# Minibinder replacements against a Streptomyces DUF4232 protein

The target was a DUF4232 domain-containing protein from Streptomyces, and the sequence used may represent a single domain of it. The binding site lay across a set of β-strands, their neighbouring loops and a small helical segment.

Target sequence: MQITAERQDGPPYTHLTLSAKNTSGAGCEMKEYPHIHFLDNARGIVPPVAKSKPQAPVILEPGQSAYVAVRMSEGGRKESTETVKEFTVTLKANGGGMAVVKSPAPEGLSVNPQKWATGYWTTELRNGADDF

Starting binder, 83 residues: SRRRRFRALLIREFGEAIEQMAKLLEGLSPEERQRKGRNFLQIMLQELEGELSPEDLAALREIFEEIASQPDFNFDKAFSYLQ

Folding the sequences together gives this model.
Amino acid sequence: MQITAERQDGPPYTHLTLSAKNTSGAGCEMKEYPHIHFLDNARGIVPPVAKSKPQAPVILEPGQSAYVAVRMSEGGRKESTETVKEFTVTLKANGGGMAVVKSPAPEGLSVNPQKWATGYWTTELRNGADDF
Amino acid sequence: SRRRRFRALLIREFGEAIEQMAKLLEGLSPEERQRKGRNFLQIMLQELEGELSPEDLAALREIFEEIASQPDFNFDKAFSYLQ
Repeated sequence: MQITAERQDGPPYTHLTLSAKNTSGAGCEMKEYPHIHFLDNARGIVPPVAKSKPQAPVILEPGQSAYVAVRMSEGGRKESTETVKEFTVTLKANGGGMAVVKSPAPEGLSVNPQKWATGYWTTELRNGADDF
Repeated sequence: SRRRRFRALLIREFGEAIEQMAKLLEGLSPEERQRKGRNFLQIMLQELEGELSPEDLAALREIFEEIASQPDFNFDKAFSYLQ
């Protein structure tokens, strides 16, 4: 699995788009949403949004990609955030496909555990600015 | 042995992330290596919940706690506990 992270439109930079490509020769069942640890494990994974989840899991055939928007913060001037330079993500339904992803920005990513959320994996590329 | 099965599992499921974390730790102080290394072990345990029997998960957790009790974190040393 190959994973990339890109910041969505900003400033403020409040959202990421994660892209995961199946670089193997076999079909891969994805988790419903990525298991993301921005901070220490005790702080928990980024929870999924309250919106309806897809009816069925995404299965990526070789060479196919999946996408998801991730809200790191809401961009408030008084919002309390923590800066991270890398994070872990786990992609596959049965574990595995874990990667350590470096921040796409040299200054790091500003995250708020009280506001962070992830969408569900989809095979359609979306503009995450209008999701949540 | 059980430990050899654990080592093979960790390499198969997390081998790429282990390599990436090892490179990140090279540039850190011993204290930061210990902190990040311990945290990484906990993430792996969390992702293995539901993949291992409760007995195997408990055994692996005990091994990771022993590794995390060491004064400095090193993947070569950590994997020696799984031989």

Helix 1 of the binder ran along target Gly96, Met98 and Val100, while helix 2 reached target His35, His37, Asp40, Asn41 and Glu86. All structures and binding outcomes here were computed, not measured. Each step was made on, and compared with, the best design so far, called the template.

## Met21→Trp/Glu51→Gln

When Met21→Trp/Glu51→Gln was introduced, predicted binding weakened. In helix 1, Met21 had only grazed target Val100, whereas tryptophan lay against target Met98 and Val100, and binder Leu24 lost contact with target Glu86. In helix 2, Glu51 had rested on target Asn94, and glutamine hydrogen-bonded to that residue's backbone. The bulky ring may have shifted helix 1, but the replacements were not tested separately. Both were dropped.

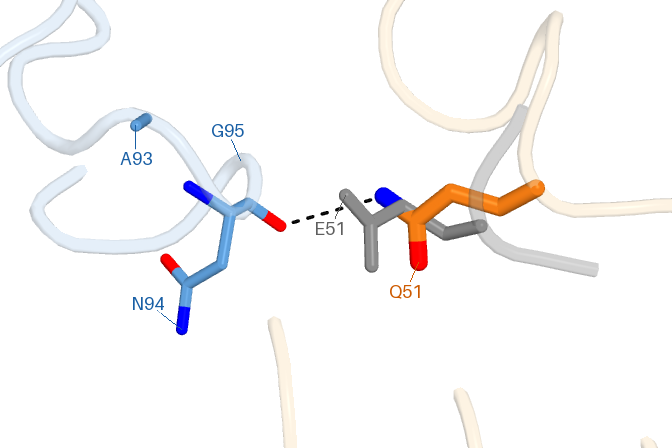
Glu51→Gln near target Ala93, Asn94 and Gly95, with the old side chain gray, the new one orange and target residues blue. These views use one predicted model apiece and draw its polar contacts as dashes; a bond that most other predictions lack is treated as absent in the text.

## Gln42→Ser

With Gln42→Ser, modelled binding got better. This helix 2 glutamine had leaned on target Asn41, whereas serine hydrogen-bonded to it through both backbone and side chain. A short side chain with a hydroxyl probably suited the close approach to the target's amide. Ser42 entered the template.

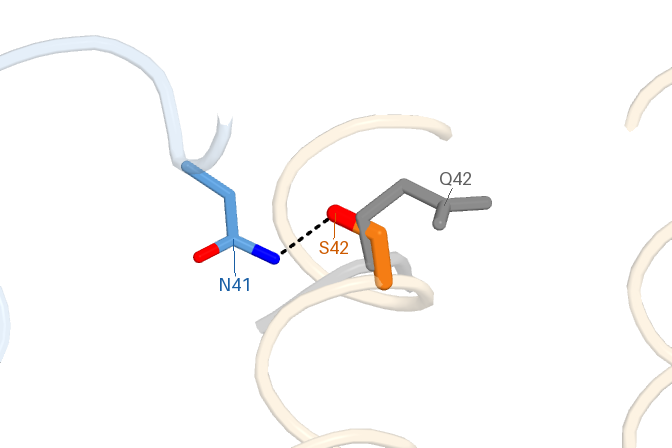
Gln42→Ser beside target Asn41.

## Glu13→Gln/Phe79→Met

The predicted effect of Glu13→Gln/Phe79→Met on binding was positive. Glu13 in helix 1 had sat against target Gly96, while glutamine only skimmed target Gly95 through Met98. Position 79, in helix 4, had no lasting target contact in either form. Binder Glu47 also switched its salt bridge from target Lys31 to Lys92. Removing a charge beside the glycine-rich loop's backbone carbonyls may have helped, although an effect of Met79 within the binder could not be excluded. Both were carried forward.

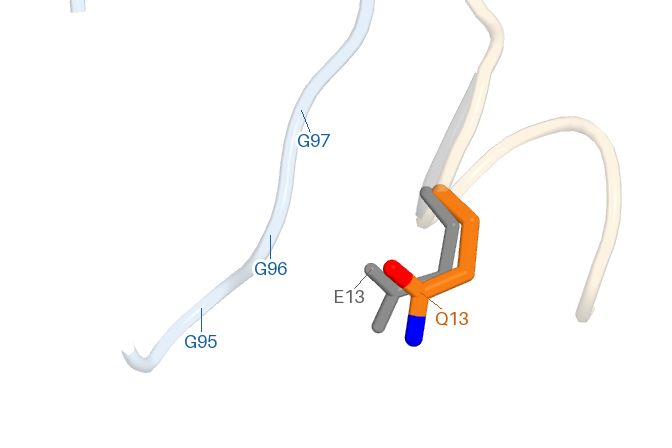
Glu13→Gln beside target Gly95, Gly96 and Gly97.

## Met21→Asp

Under Met21→Asp, computed affinity moved downward. In this template the methionine packed against target Val100, which aspartate hardly reached. Binder Glu47 also lost its salt bridge to target Lys92, and new contacts from binder Gln13 and Ile43 did not compensate. A short, charged group was probably a poor neighbour for the nonpolar valine. Met21 stayed.

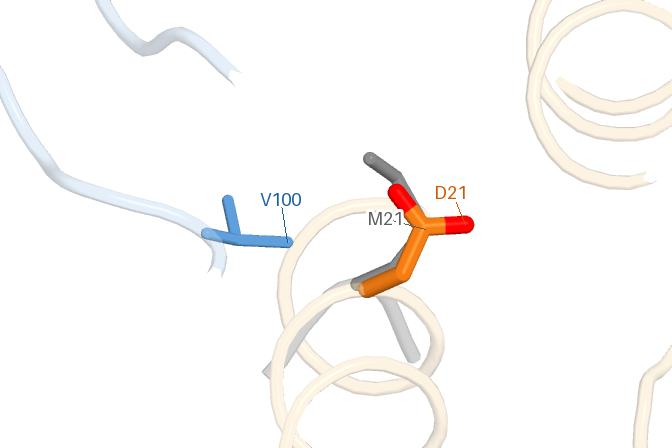
Met21→Asp beside target Val100.

## Phe40→Tyr/Glu47→Phe

Introducing Phe40→Tyr/Glu47→Phe into helix 2 weakened predicted binding. The ring at position 40 moved from target Met98 to Thr88. Glu47 had hydrogen-bonded to target His35, packed against target His35 and Thr90, and paired with target Lys92. Phenylalanine lay against the same threonine and lysine but could form neither polar bond. That loss was a plausible cause, though the tyrosine may have contributed. Neither was kept.

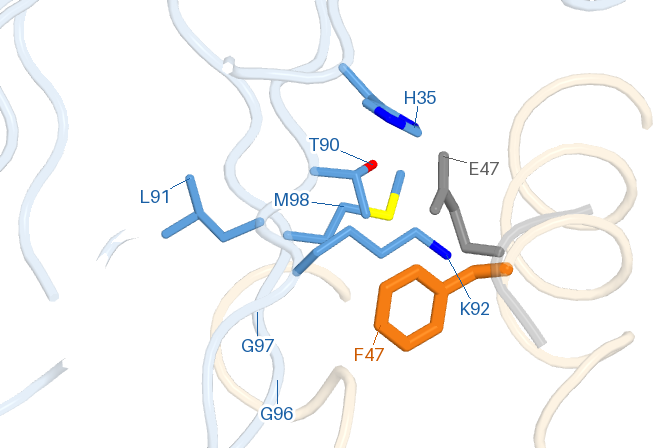
Glu47→Phe among target residues including His35, Thr90 and Lys92.

## Glu16→Pro

With Glu16→Pro, modelled binding stayed about where it was. The helix 1 glutamate had brushed target Met1 and Met98, and proline brushed only the latter, so there was little contact to lose. Proline often strains a helix, but no net cost appeared here. The template kept Glu16.

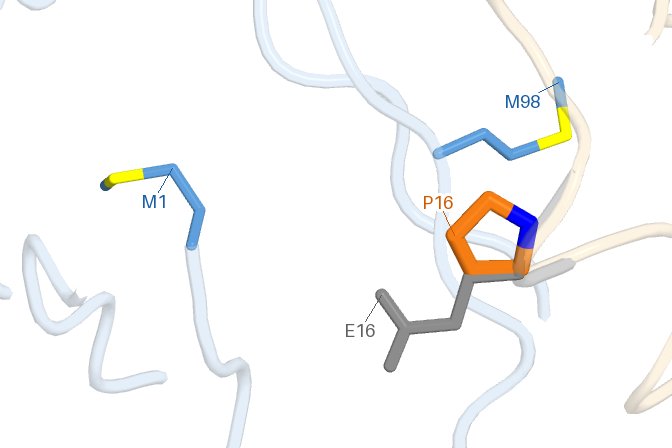
Glu16→Pro near target Met1 and Met98.

## Asn39→Ser

The computed effect of Asn39→Ser was roughly neutral. From helix 2, Asn39 had rested on target Asp40 and hydrogen-bonded to the backbone of target Asn41. Serine made only glancing contact there, and binder Ser42 lost its hydrogen bonds to target Asn41. However, binder Met21 and Ile43 gained packing against target Leu39, and binder Lys36 formed a salt bridge with target Asp40. These gains may have offset the losses. The template was unchanged.

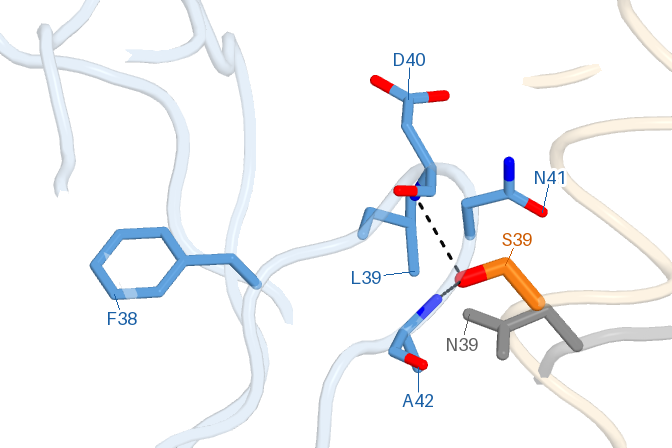
Asn39→Ser beside target Phe38 through Ala42.

## Lys36→Arg

Under Lys36→Arg, predicted affinity hardly moved. Both side chains formed a salt bridge from helix 2 to target Glu86, suggesting that either positively charged group could serve. Lys36 was retained.

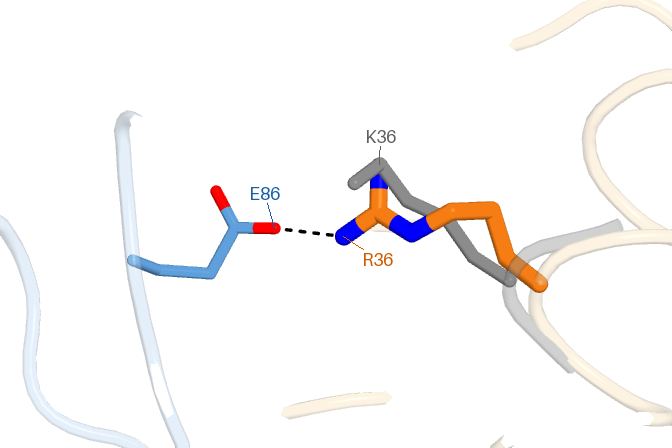
Lys36→Arg beside target Glu86.

## Ser42→Asn/Gln70→Glu

When Ser42→Asn/Gln70→Glu was introduced, modelled binding weakened. Asparagine touched target Asn41 without serine's hydrogen bonds, much as the original glutamine had. Position 70, in a loop, made no persistent target contact before or after. The contacts thus pointed to position 42, although the added charge at 70 could also have mattered. Both were discarded.

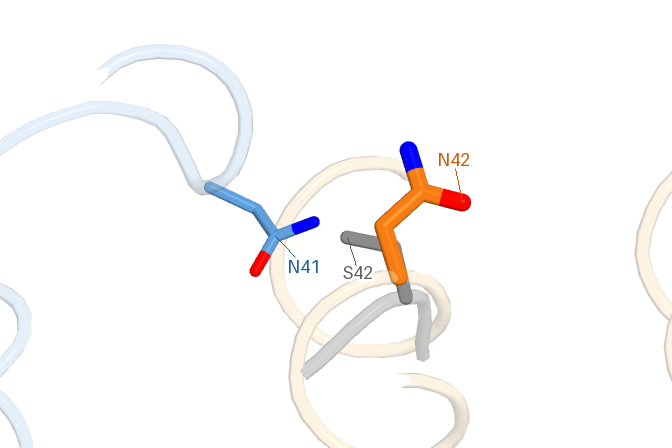
Ser42→Asn beside target Asn41.

## Leu24→Phe/Glu47→Lys

With Leu24→Phe/Glu47→Lys, predicted binding got much worse. In helix 1, phenylalanine kept leucine's contact with target Glu86 and also reached target Lys85. Lysine at 47 still lay against target Thr90 but lost glutamate's bonds to target His35 and Lys92. Reversing the charge near a target lysine was probably costly, though the share due to Phe24 was unknown. The template stood.

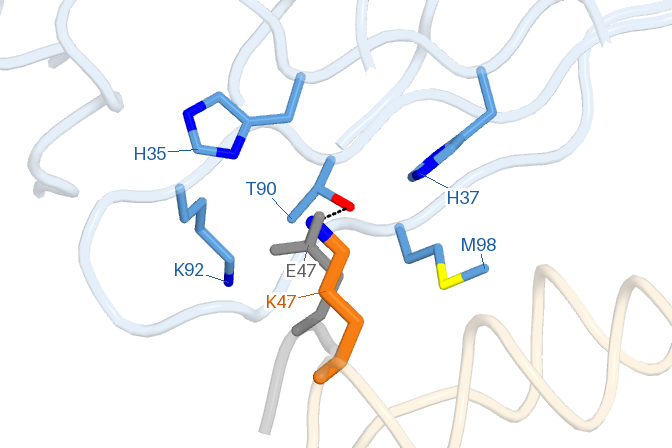
Glu47→Lys among target His35, His37, Thr90, Lys92 and Met98.

## Glu16→Met/Leu24→Glu

The effect of Glu16→Met/Leu24→Glu on computed binding was about neutral. Methionine settled against target Gly97 and Ala99, a closer engagement than Glu16 had made. Glu24 put a negative charge near target Glu86, where leucine had packed. Binder Ser42 lost its backbone hydrogen bond to target Asn41, and binder Glu47 its salt bridge to target Lys92. The new packing may have balanced the repulsion and lost bonds. Neither replacement was adopted.

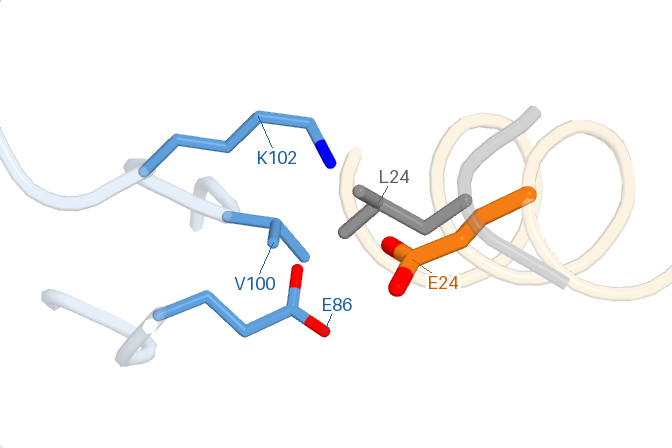
Leu24→Glu near target Glu86, Val100 and Lys102.

## Phe14→Trp/Asn39→Gln

Under Phe14→Trp/Asn39→Gln, predicted affinity fell sharply. Phe14 in helix 1 had rested on target Met98, and tryptophan extended onto target Gly95 and Gly96 as well. Further along that helix, Ala17 lost contact with target Ala99, and Gln20 with target Val100. Gln39 hydrogen-bonded through its backbone to target Asn41 but gave up asparagine's packing against target Asp40. The larger ring may have levered helix 1 off the strand, but no variant isolated it. Both were dropped.

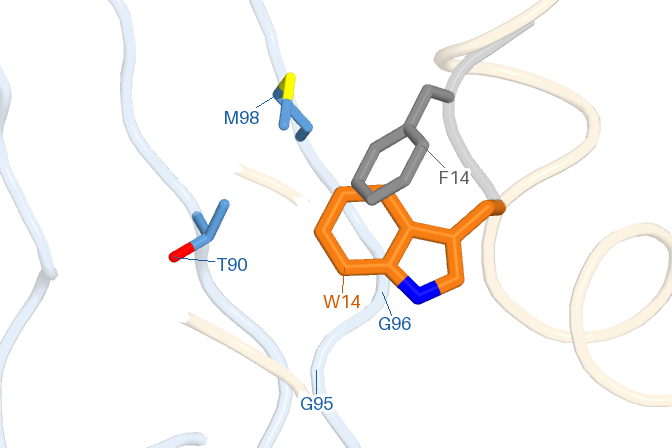
Phe14→Trp near target Thr90, Gly95, Gly96 and Met98.

## Ala17→Gly/Leu28→Tyr

Introducing Ala17→Gly/Leu28→Tyr improved modelled binding. Ala17 had packed against target Met98 and Ala99, whereas glycine formed a backbone-to-backbone hydrogen bond with that methionine, perhaps because losing the methyl group let helix 1 draw closer. In the following loop, Leu28 had lacked a stable target contact, but tyrosine lay against target Glu86 and hydrogen-bonded to it, a natural pairing of hydroxyl and carboxylate. Either replacement could have supplied the gain, and both entered the template.

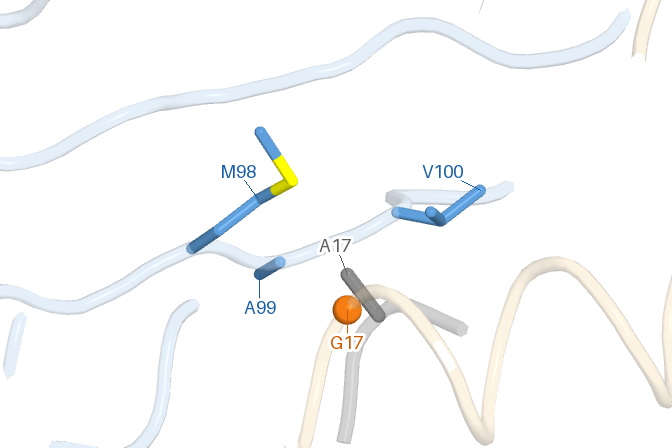
Ala17→Gly beside target Met98, Ala99 and Val100.

## Glu47→Ser

With Glu47→Ser, predicted binding got worse. Serine only grazed target Thr90 and Met98, losing the hydrogen bond to target His35 and the salt bridge to target Lys92. A hydrogen bond gained between binder Gln46 and target His37 did not make up the difference. This single replacement suggested that glutamate's reach and charge mattered, consistent with the phenylalanine and lysine steps. Glu47 stayed.

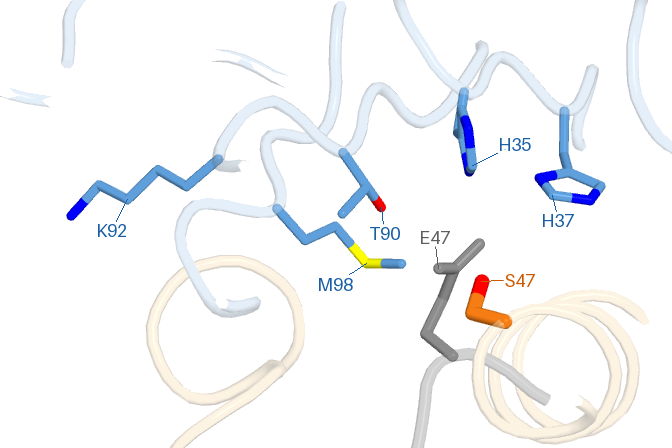
Glu47→Ser among target His35, His37, Thr90, Lys92 and Met98.

## Phe40→Trp/Ser42→Pro

The computed effect of Phe40→Trp/Ser42→Pro was strongly negative. Phe40 had contacted target Thr88 and Met98, and tryptophan exchanged the methionine for target Val100. Proline, which has neither a hydroxyl nor a backbone NH, lost serine's hydrogen bonds to target Asn41. Binder Gly17 and Glu47 also lost their bonds to target Met98 and His35, respectively. Extra bulk, a distorted helix 2, or both may have unsettled the interface. Neither was kept.

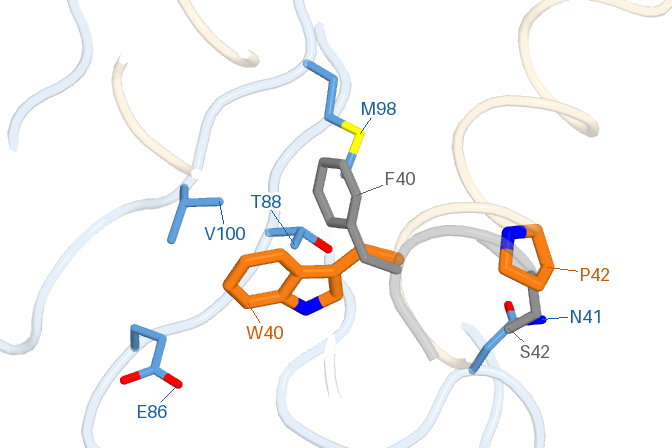
Phe40→Trp/Ser42→Pro with target Asn41, Glu86, Thr88, Met98 and Val100.

## Tyr28→Asp/Ile43→Thr

Under Tyr28→Asp/Ile43→Thr, predicted affinity moved downward. Aspartate, shorter and negatively charged, lost tyrosine's hold on target Glu86. In helix 2, Ile43 had packed against target His37 and Asn41, while the smaller threonine kept only the histidine. Either loss could have explained the result, and the template was unchanged.

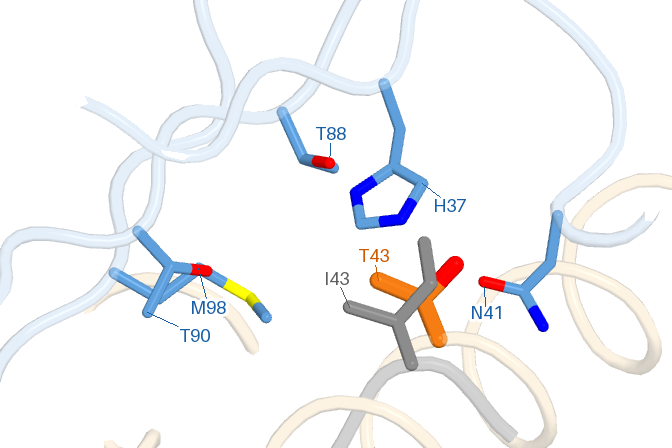
Ile43→Thr among target His37, Asn41, Thr88, Thr90 and Met98.

## Glu13→Gln/Ala17→Gly/Leu28→Tyr/Gln42→Ser/Phe79→Met

The best design carried these five replacements. It was predicted to bind far better than the starting binder, and its interface was modelled with confidence.

Final sequence: SRRRRFRALLIRQFGEGIEQMAKLLEGYSPEERQRKGRNFLSIMLQELEGELSPEDLAALREIFEEIASQPDFNFDKAMSYLQ

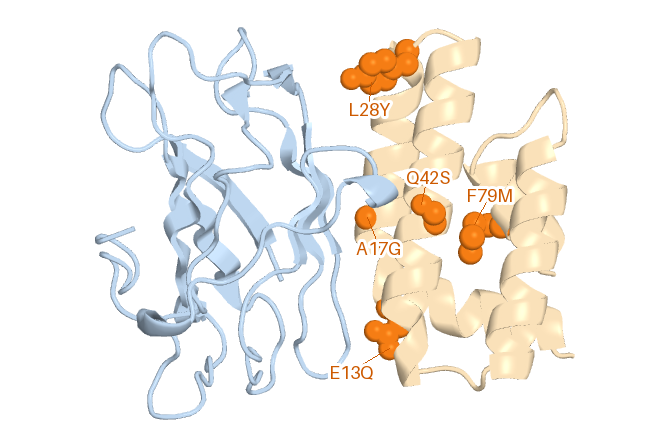
The final complex, with the target pale blue, the binder pale orange and side chains that differ from the start as orange spheres.

The predictions favored a helix 1 lying close along target Gly97 to Val100. Binder Phe14 and Met21 supplied nonpolar packing, while neutral Gln13, tiny Gly17 and polar Gln20 hydrogen-bonded to the target backbone. Target Glu86 was met by a tyrosine at binder position 28 and a positive charge, lysine or arginine, at 36.

On helix 2, they favored a small hydrogen-bonding serine at 42 against target Asn41 and a glutamate at 47 reaching target His35 and Lys92, with binder Phe40 and Ile43 providing hydrophobic contact. Binder positions 16, 24 and 39 tolerated some change.

The clearest things to avoid were aspartate at binder position 21 and giving up the glutamate at 47. Paired replacements also argued, less directly, against tryptophan at 14, 21 or 40, asparagine or proline at 42, and shorter side chains at 28 and 43.